Side-chain changes in a minibinder against a Cyclonatronum acetyltransferase

The surface this binder covers belongs to a GNAT family acetyltransferase from Cyclonatronum, possibly one domain of a longer protein. It runs from an acidic stretch near the N-terminus, across a partly hydrophobic middle, to an arginine-rich edge. The 63-residue minibinder lays two helices and their connecting loop over it. All structures and binding outcomes here are computational estimates, and none has been measured.

Target sequence: MTITVKIADYEDPQDAAALLNILNSYSRDTMGQGHNLDPYVIENLIAELEDFPTAVSFLAYADGQPAGLANCFLGLSTFSARRLMNIHDLAVLPEFRGHGVGRKLLEAVETRARQMRCCKITLEVRDDNRAKALYLRHGYKPGTPEMLFWSKGLEVRGEGG

Starting binder: KLTVEEKMARLERRYREKMAFILSALRYDDDEEDRAGVLEVAAEARRMFERAYGRLEEEKARQ

Predicted complex (target, then binder):
């Protein structure tokens, strides 16, 4: 099985479709949302990524078939006054797991982060997510002491209507 | 719905913003290797822009 990784071109319909298909598959997974992406997301996500200058997505192909993605955003490490790369999503289609797709994606992310002069790569991962082992093998570490990821929902009115 | 001309204008704006962000990673005292890395990312972004703009030019020619 030959695995290749490319930088996704949001303006290319084929790349856009692959990103949505893989993300939707992950959304249905138990580590995702347990259901399909909302129609609003399917209709608007690629356009939003196109307008987001710090967004960079990676597509992995196994024997020419879309197999996985990494959706990333460049940010700023304030304590270092240097860029960082955040991995927002890392997903491998179930039929392609166990073949090194995740590793190849992480390698591609690191290459791009170094090219953009990032001082680190960050991510948030659920404690019960098996991907922790992959991240640990590639040098990622939890914070010490551990930090909690908190959120506050904000109502979005008039969306779609 | 956006016209082809409006799509072109948006694509140009996105390209300018992305290119500015990429090139702002260059530092005055960078060595040649570090500079080359940033410039490779910039060249890739330019090629992506040219392909996307070309698709819009074809669409415009068919209107």
């Amino acid at each position: 099985m030959t695995i290749t990784v490319k930088i996704a071109d949001y303006e290319d319909p084929q790349d856009a479709a692959a990103l949505l298909n893989i993300l939707n598959s992950y959304s249905r997974d138990t580590m995702g949302q347990g259901h399909n992406l909302d129609p609003y997301v399917i209709e608007n996500l690629i356009a939003e990524l196109e307008d987001f200058p710090t967004a960079v997505s990676f597509l992995a192909y196994a024997d020419g078939q879309p197999a996985g993605l990494a959706n990333c955003f460049l940010g700023l490490s304030t304590f270092s006054a240097r860029r960082l790369m955040n991995i927002h999503d890392l997903a491998v289609l179930p039929e392609f797991r166990g073949h090194g797709v995740g590793r190849k994606l992480l390698e591609a992310v690191e290459t791009r982060a170094r090219q953009m002069r990032c001082c680190k790569i960050t991510l948030e991962v659920r404690d019960d997510n098996r991907a922790k082992a992959l991240y640990l093998r590639h040098g990622y570490k939890p914070g010490t002491p551990e930090m909690l990821f908190w959120s506050k929902g904000l109502e979005v009115r008039g969306e779609g209507g | 719905k956006l016209t082809v001309e409006e799509k072109m204008a948006r694509l140009e704006r996105r390209y300018r913003e992305k290119m500015a962000f990429i090139l702002s990673a260059l530092r005055y005292d960078d060595d040649e290797e570090d500079r080359a890395g940033v410039l490779e990312v910039a060249a890739e972004a330019r090629r992506m822009f040219e392909r996307a703009y070309g698709r819009l030019e074809e669409e415009k020619a068919r209107q």

Every substitution is in the binder. Each variant is compared with the baseline, the best design up to that point.

Think of Arg27→Gln with Arg51→Lys as a predicted downgrade to binding. In the binder's loop, Arg27 sits near the like charges of target Arg82 and Arg117, while glutamine makes no steady contact. On the second helix, lysine trades a slight touch on target Asp9 for a salt bridge with Asp12. Both changes look electrostatically helpful, so the contacts do not explain the loss.

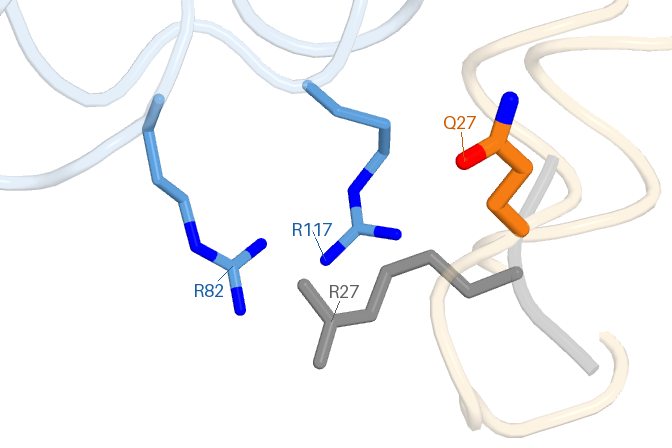
Arg27→Gln beside target Arg82 and Arg117, with the old side chain gray, the new one orange and target residues blue. Here and below, any dashes link polar atoms that lie close in one sampled model; the description keeps to bonds found in a majority of the models.

Applied to the baseline, Asp30→Val with Met48→Phe is predicted to be binding-neutral. Valine in the loop gives up a salt bridge with target Arg117 and simply packs against it. On the second helix, phenylalanine keeps methionine's contacts with target Ile7 and Asp9 and adds Ala8. A loss and a gain may be cancelling, and the baseline stays.

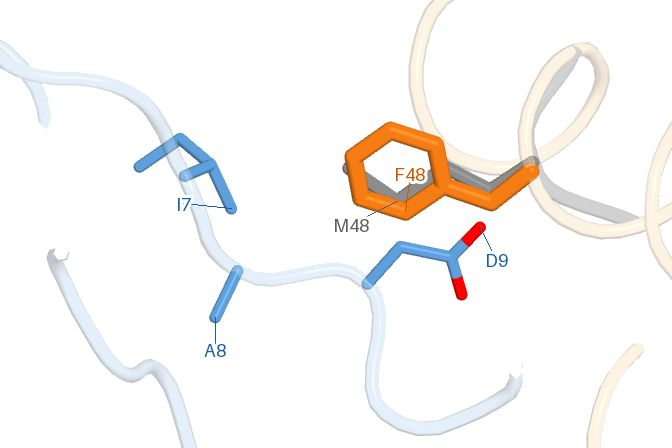
Met48→Phe with target Ile7, Ala8 and Asp9.

The variant with Met48→Leu and Arg51→Lys loses a great deal of predicted affinity. It cannot be placed reliably on the target. Shorter, branched leucine may fit target Ile7 and Asp9 less well than methionine, but Lys51 has now appeared in two losing variants and could share the blame.

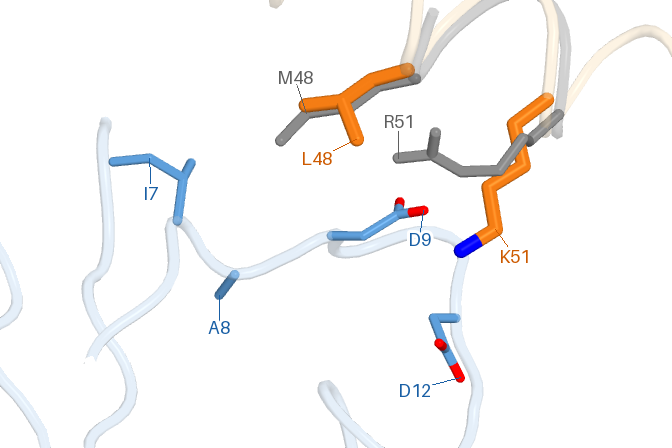
Met48→Leu and Arg51→Lys with target Ile7, Ala8, Asp9 and Asp12.

Variant Glu17→Asp with Asp34→Glu behaves as an improved binder in the model. Position 17, on the first helix, only grazes target Pro53 either way. Position 34, on the second, keeps its packing and salt bridge with target Arg117, while binder Lys18 loses contact with Pro53. Glutamate's extra reach and greater helix propensity may help, though neither substitution is isolated. Both are carried forward.

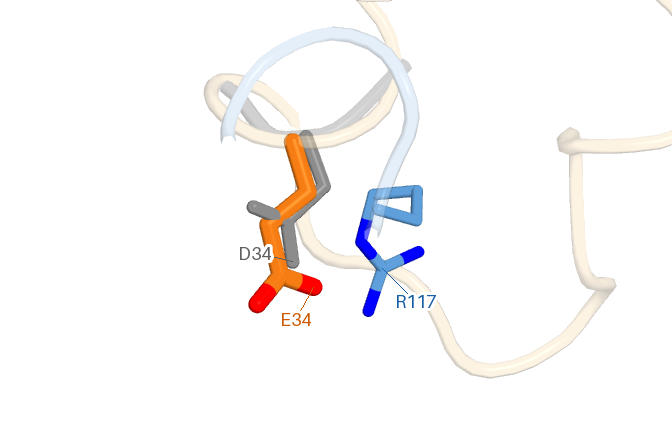
Asp34→Glu with target Arg117.

The predicted affinity of the Arg10→Glu, Arg14→Gly variant comes out far behind the baseline. On the first helix, Arg10 pairs with target Asp51, and Arg14 pairs with Glu11, Glu50 and Asp51. Neither replacement holds a steady contact. The likely cost is stripping positive charge from an acidic patch, and glycine may also loosen the helix.

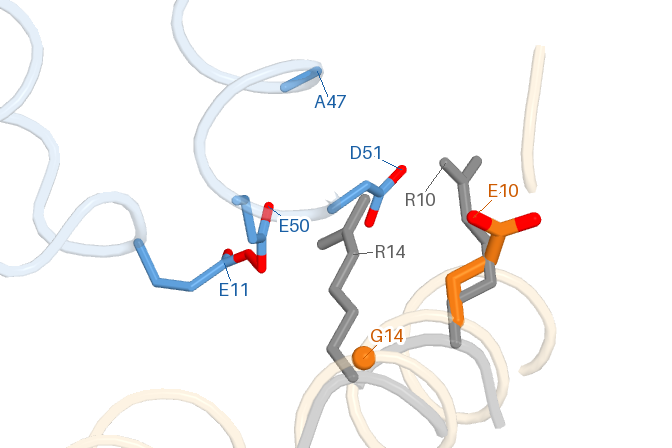
Arg10→Glu and Arg14→Gly with target Glu11, Ala47, Glu50 and Asp51.

Looking at Asp17→Ser with Glu34→Gln, the computed binding verdict is neutral. Serine remains marginal at target Pro53. Glutamine packs on target Arg117 without the salt bridge, and binder Arg55 picks up contact with target Asp12. Length may matter more than charge at position 34. The baseline is unchanged.

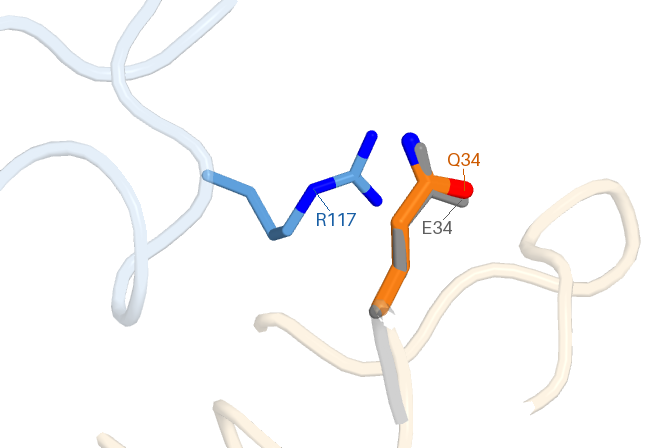
Glu34→Gln with target Arg117.

Think of Met48→Phe, on its own, as a predicted upgrade to binding. Like methionine, the ring packs on target Ile7 and Asp9, plausibly offering a broader, more rigid surface. Elsewhere, binder Lys18 regains target Pro53 and hydrogen bonds to the backbone of Pro53 and Ala55. Phe48 joins the baseline, and its benefit hints that Val30 offset it earlier, although the background then was different.

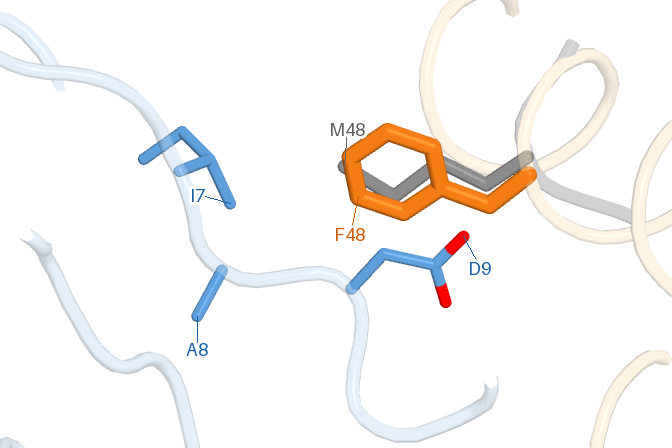
Met48→Phe with target Ile7, Ala8 and Asp9.

Applied to the baseline, Ala25→Glu is expected to disfavor binding. This first-helix alanine lies just at the limit of contact with target Arg83, Met116 and Arg117. Glutamate packs on the first two, forms a salt bridge with Arg83 and hydrogen bonds to the Arg117 backbone. However, binder Phe21 loses Met116 and binder Glu34 loses Arg117 altogether, suggesting that the larger side chain crowds out its neighbors.

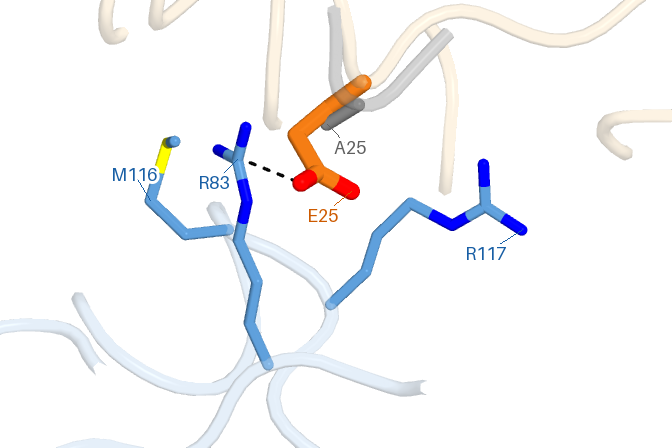
Ala25→Glu with target Arg83, Met116 and Arg117.

The variant carrying Ile22→Met and Asp29→Glu loses much of its predicted affinity. Ile22, on the first helix, packs against target Met116, whereas Asp29 in the loop has no steady partner. The variant yields no dependable bound structure. Position 22 is the more obvious suspect, but the pair cannot be separated.

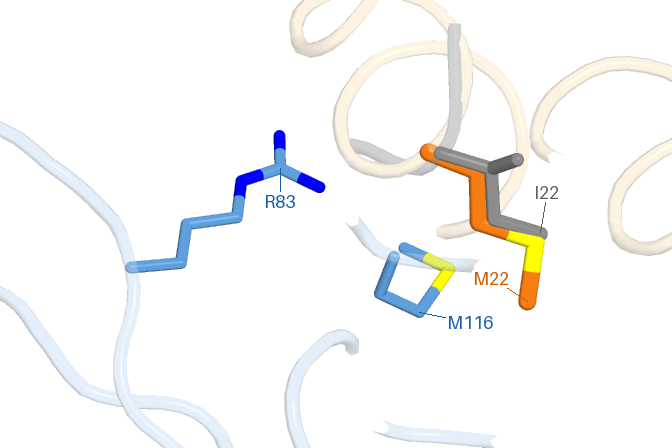
Ile22→Met with target Arg83 and Met116.

Variant Leu2→Glu with Glu40→Lys is modelled as a binder equivalent to the baseline. Position 2 makes no lasting contact in either form. On the second helix, lysine gives up glutamate's hydrogen bond to target Gln115, while binder Arg51 gains a salt bridge with target Asp9. The hydrogen bond seems dispensable, and neither substitution is kept.

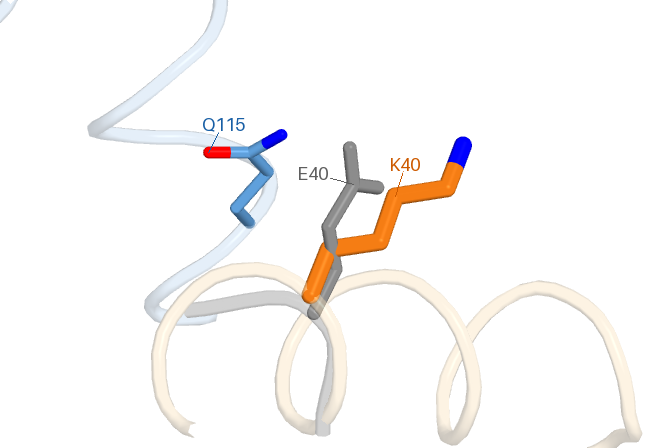
Glu40→Lys with target Gln115.

The computed affinity of the Glu34→Asp, Glu44→Trp variant falls far behind, and its placement is uncertain. Asp34 restores a starting residue that could already pair with target Arg117, so suspicion falls mainly on position 44. There, on the second helix, glutamate packs on target Ile7 and pairs with Arg112. Bulky, uncharged tryptophan cannot form that salt bridge.

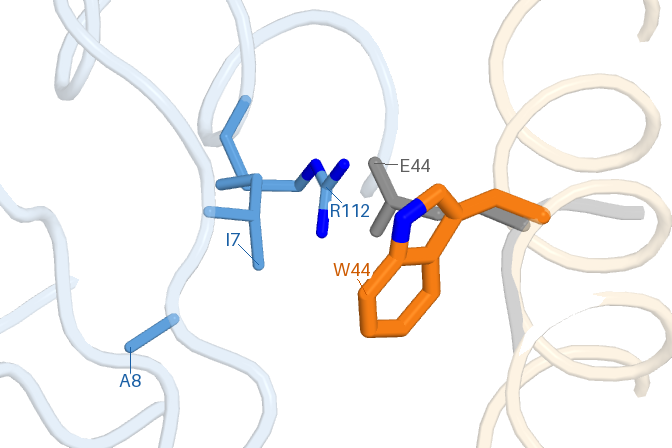
Glu44→Trp laid onto the earlier design's pose, with target Ile7, Ala8 and Arg112.

Looking at Ala25→Glu with Glu40→Ala, the predicted verdict is unfavorable. Glu25 again engages target Arg83 and the Arg117 backbone, and binder Glu34 again loses Arg117. Ala40 drops the hydrogen bond to target Gln115. Since Glu25 alone also sets the design back, crowding at position 25 is the simplest reading.

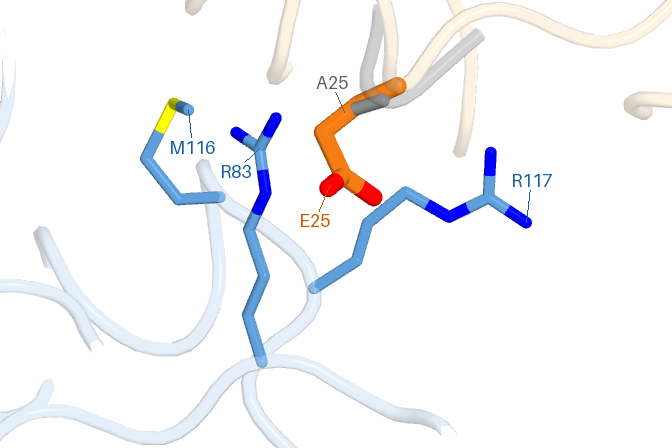
Ala25→Glu with target Arg83, Met116 and Arg117.

Think of Phe21→Arg with Glu44→Asn as a severe predicted downgrade. No convincing complex emerges. Phe21, on the first helix, packs against target Pro53, Thr54, Leu74, Arg83 and Met116, so arginine would put a charge in a largely nonpolar site next to another arginine. Asn44 also cannot form the salt bridge with target Arg112. Either change could account for the result.

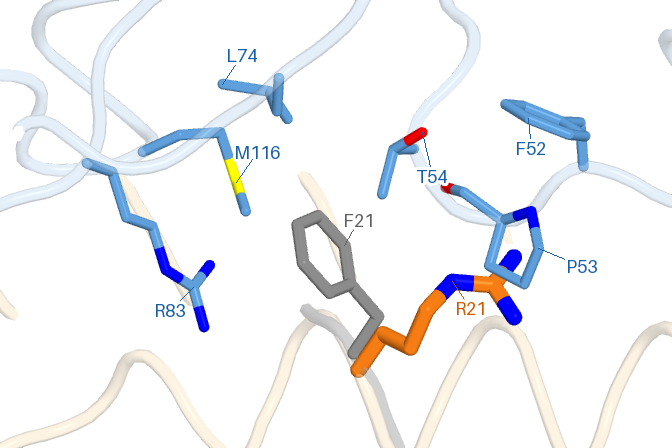
Phe21→Arg laid onto the earlier design's pose, with target Phe52, Pro53, Thr54, Leu74, Arg83 and Met116.

Applied to the baseline, Val38→Ile is binding-neutral by prediction. This second-helix valine packs on target Arg117, and isoleucine also reaches Met116, but binder Glu34 loses its salt bridge with Arg117. The extra methyl group seems to fit without net benefit, so valine stays.

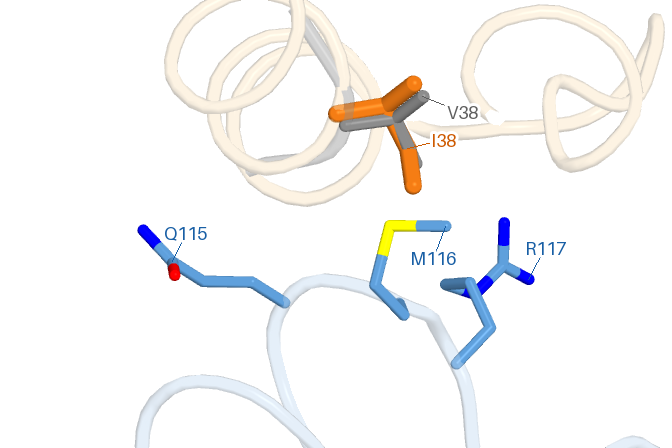
Val38→Ile with target Gln115, Met116 and Arg117.

The variant with Glu6→Gln and Tyr28→His gains predicted affinity. Neither position 6 on the first helix nor position 28 in the loop holds a steady target contact, before or after. The contacts therefore leave the gain unexplained, though overall charge or loop shape could contribute. Both substitutions enter the baseline.

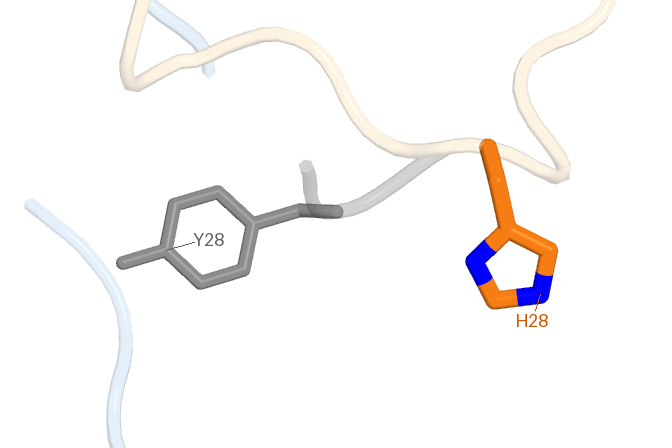
Tyr28→His with the old binder laid onto the new pose and no target residue close enough to draw.

Variant Ile22→Met with Arg27→Thr behaves as a badly compromised binder in the model. Methionine still touches target Met116, but binder Phe21 no longer does, so isoleucine's branched shape may support the packing nearby. Thr27 has no steady contact. As with Gln27, removing the apparent repulsion from target Arg82 and Arg117 comes with no overall gain.

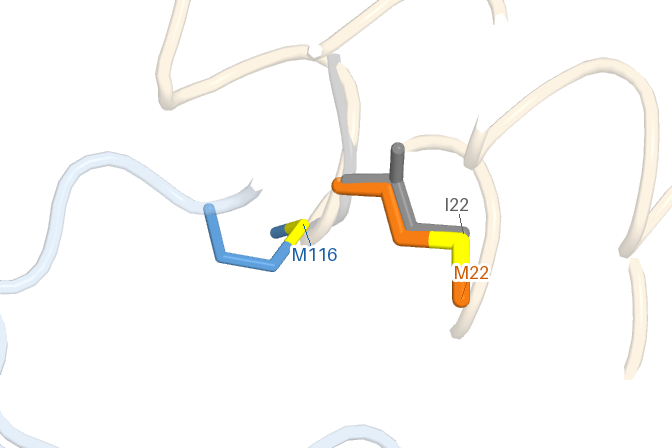
Ile22→Met with target Met116.

The expected affinity of the Arg14→His, Ile22→Met variant comes out far behind, with no reliable binding position. Shorter, mostly neutral histidine is unlikely to replace arginine's salt bridges with target Glu11 and Asp51. Met22 accompanies a large loss every time it appears, though it is never tested alone, so either substitution may be responsible.

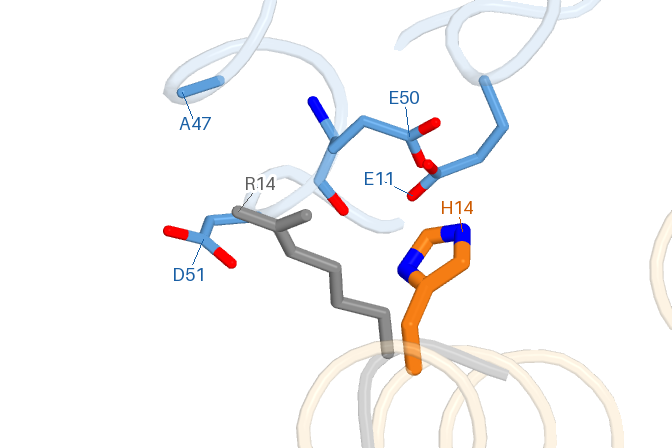
Arg14→His laid onto the earlier design's pose, with target Glu11, Ala47, Glu50 and Asp51.

The best design overall carries Glu6→Gln, Glu17→Asp, Tyr28→His, Asp34→Glu and Met48→Phe. It is predicted to bind far better than the start, with a confidently modelled interface.

Final binder: KLTVEQKMARLERRYRDKMAFILSALRHDDDEEERAGVLEVAAEARRFFERAYGRLEEEKARQ

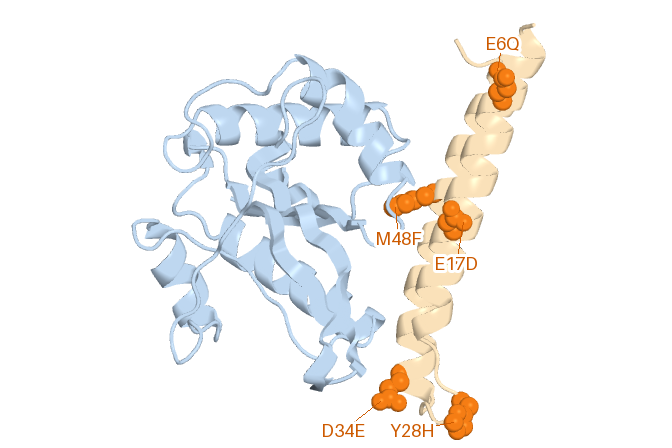
The final complex, with the target pale blue, the binder pale orange and side chains that differ from the start as orange spheres.

The predictions favor a binder with a hydrophobic center and matching charges on either side. At the center, binder Phe21 covers target Pro53, Leu74, Arg83 and Met116, with Ile22 and Val41 also against Met116 and a small alanine at position 25. Binder Phe48 over target Ile7 and Asp9 is the only gain isolated to one substitution. The target's acidic patch around Glu11 and Asp51 appears to want a long positive side chain, binder Arg14. Its basic edge suits binder Glu44 against Arg112, and Asp30 and Glu34 against Arg117, although glutamine is tolerated at 34. Binder positions 2, 17 and 40 seem forgiving, and 38 accepts valine or isoleucine.

The predictions argue directly against glutamate at binder position 25, despite its added contacts. On evidence from paired substitutions only, they also discourage methionine at 22, leucine at 48, lysine at 51, and replacing Arg14, Phe21, Arg27 or Glu44.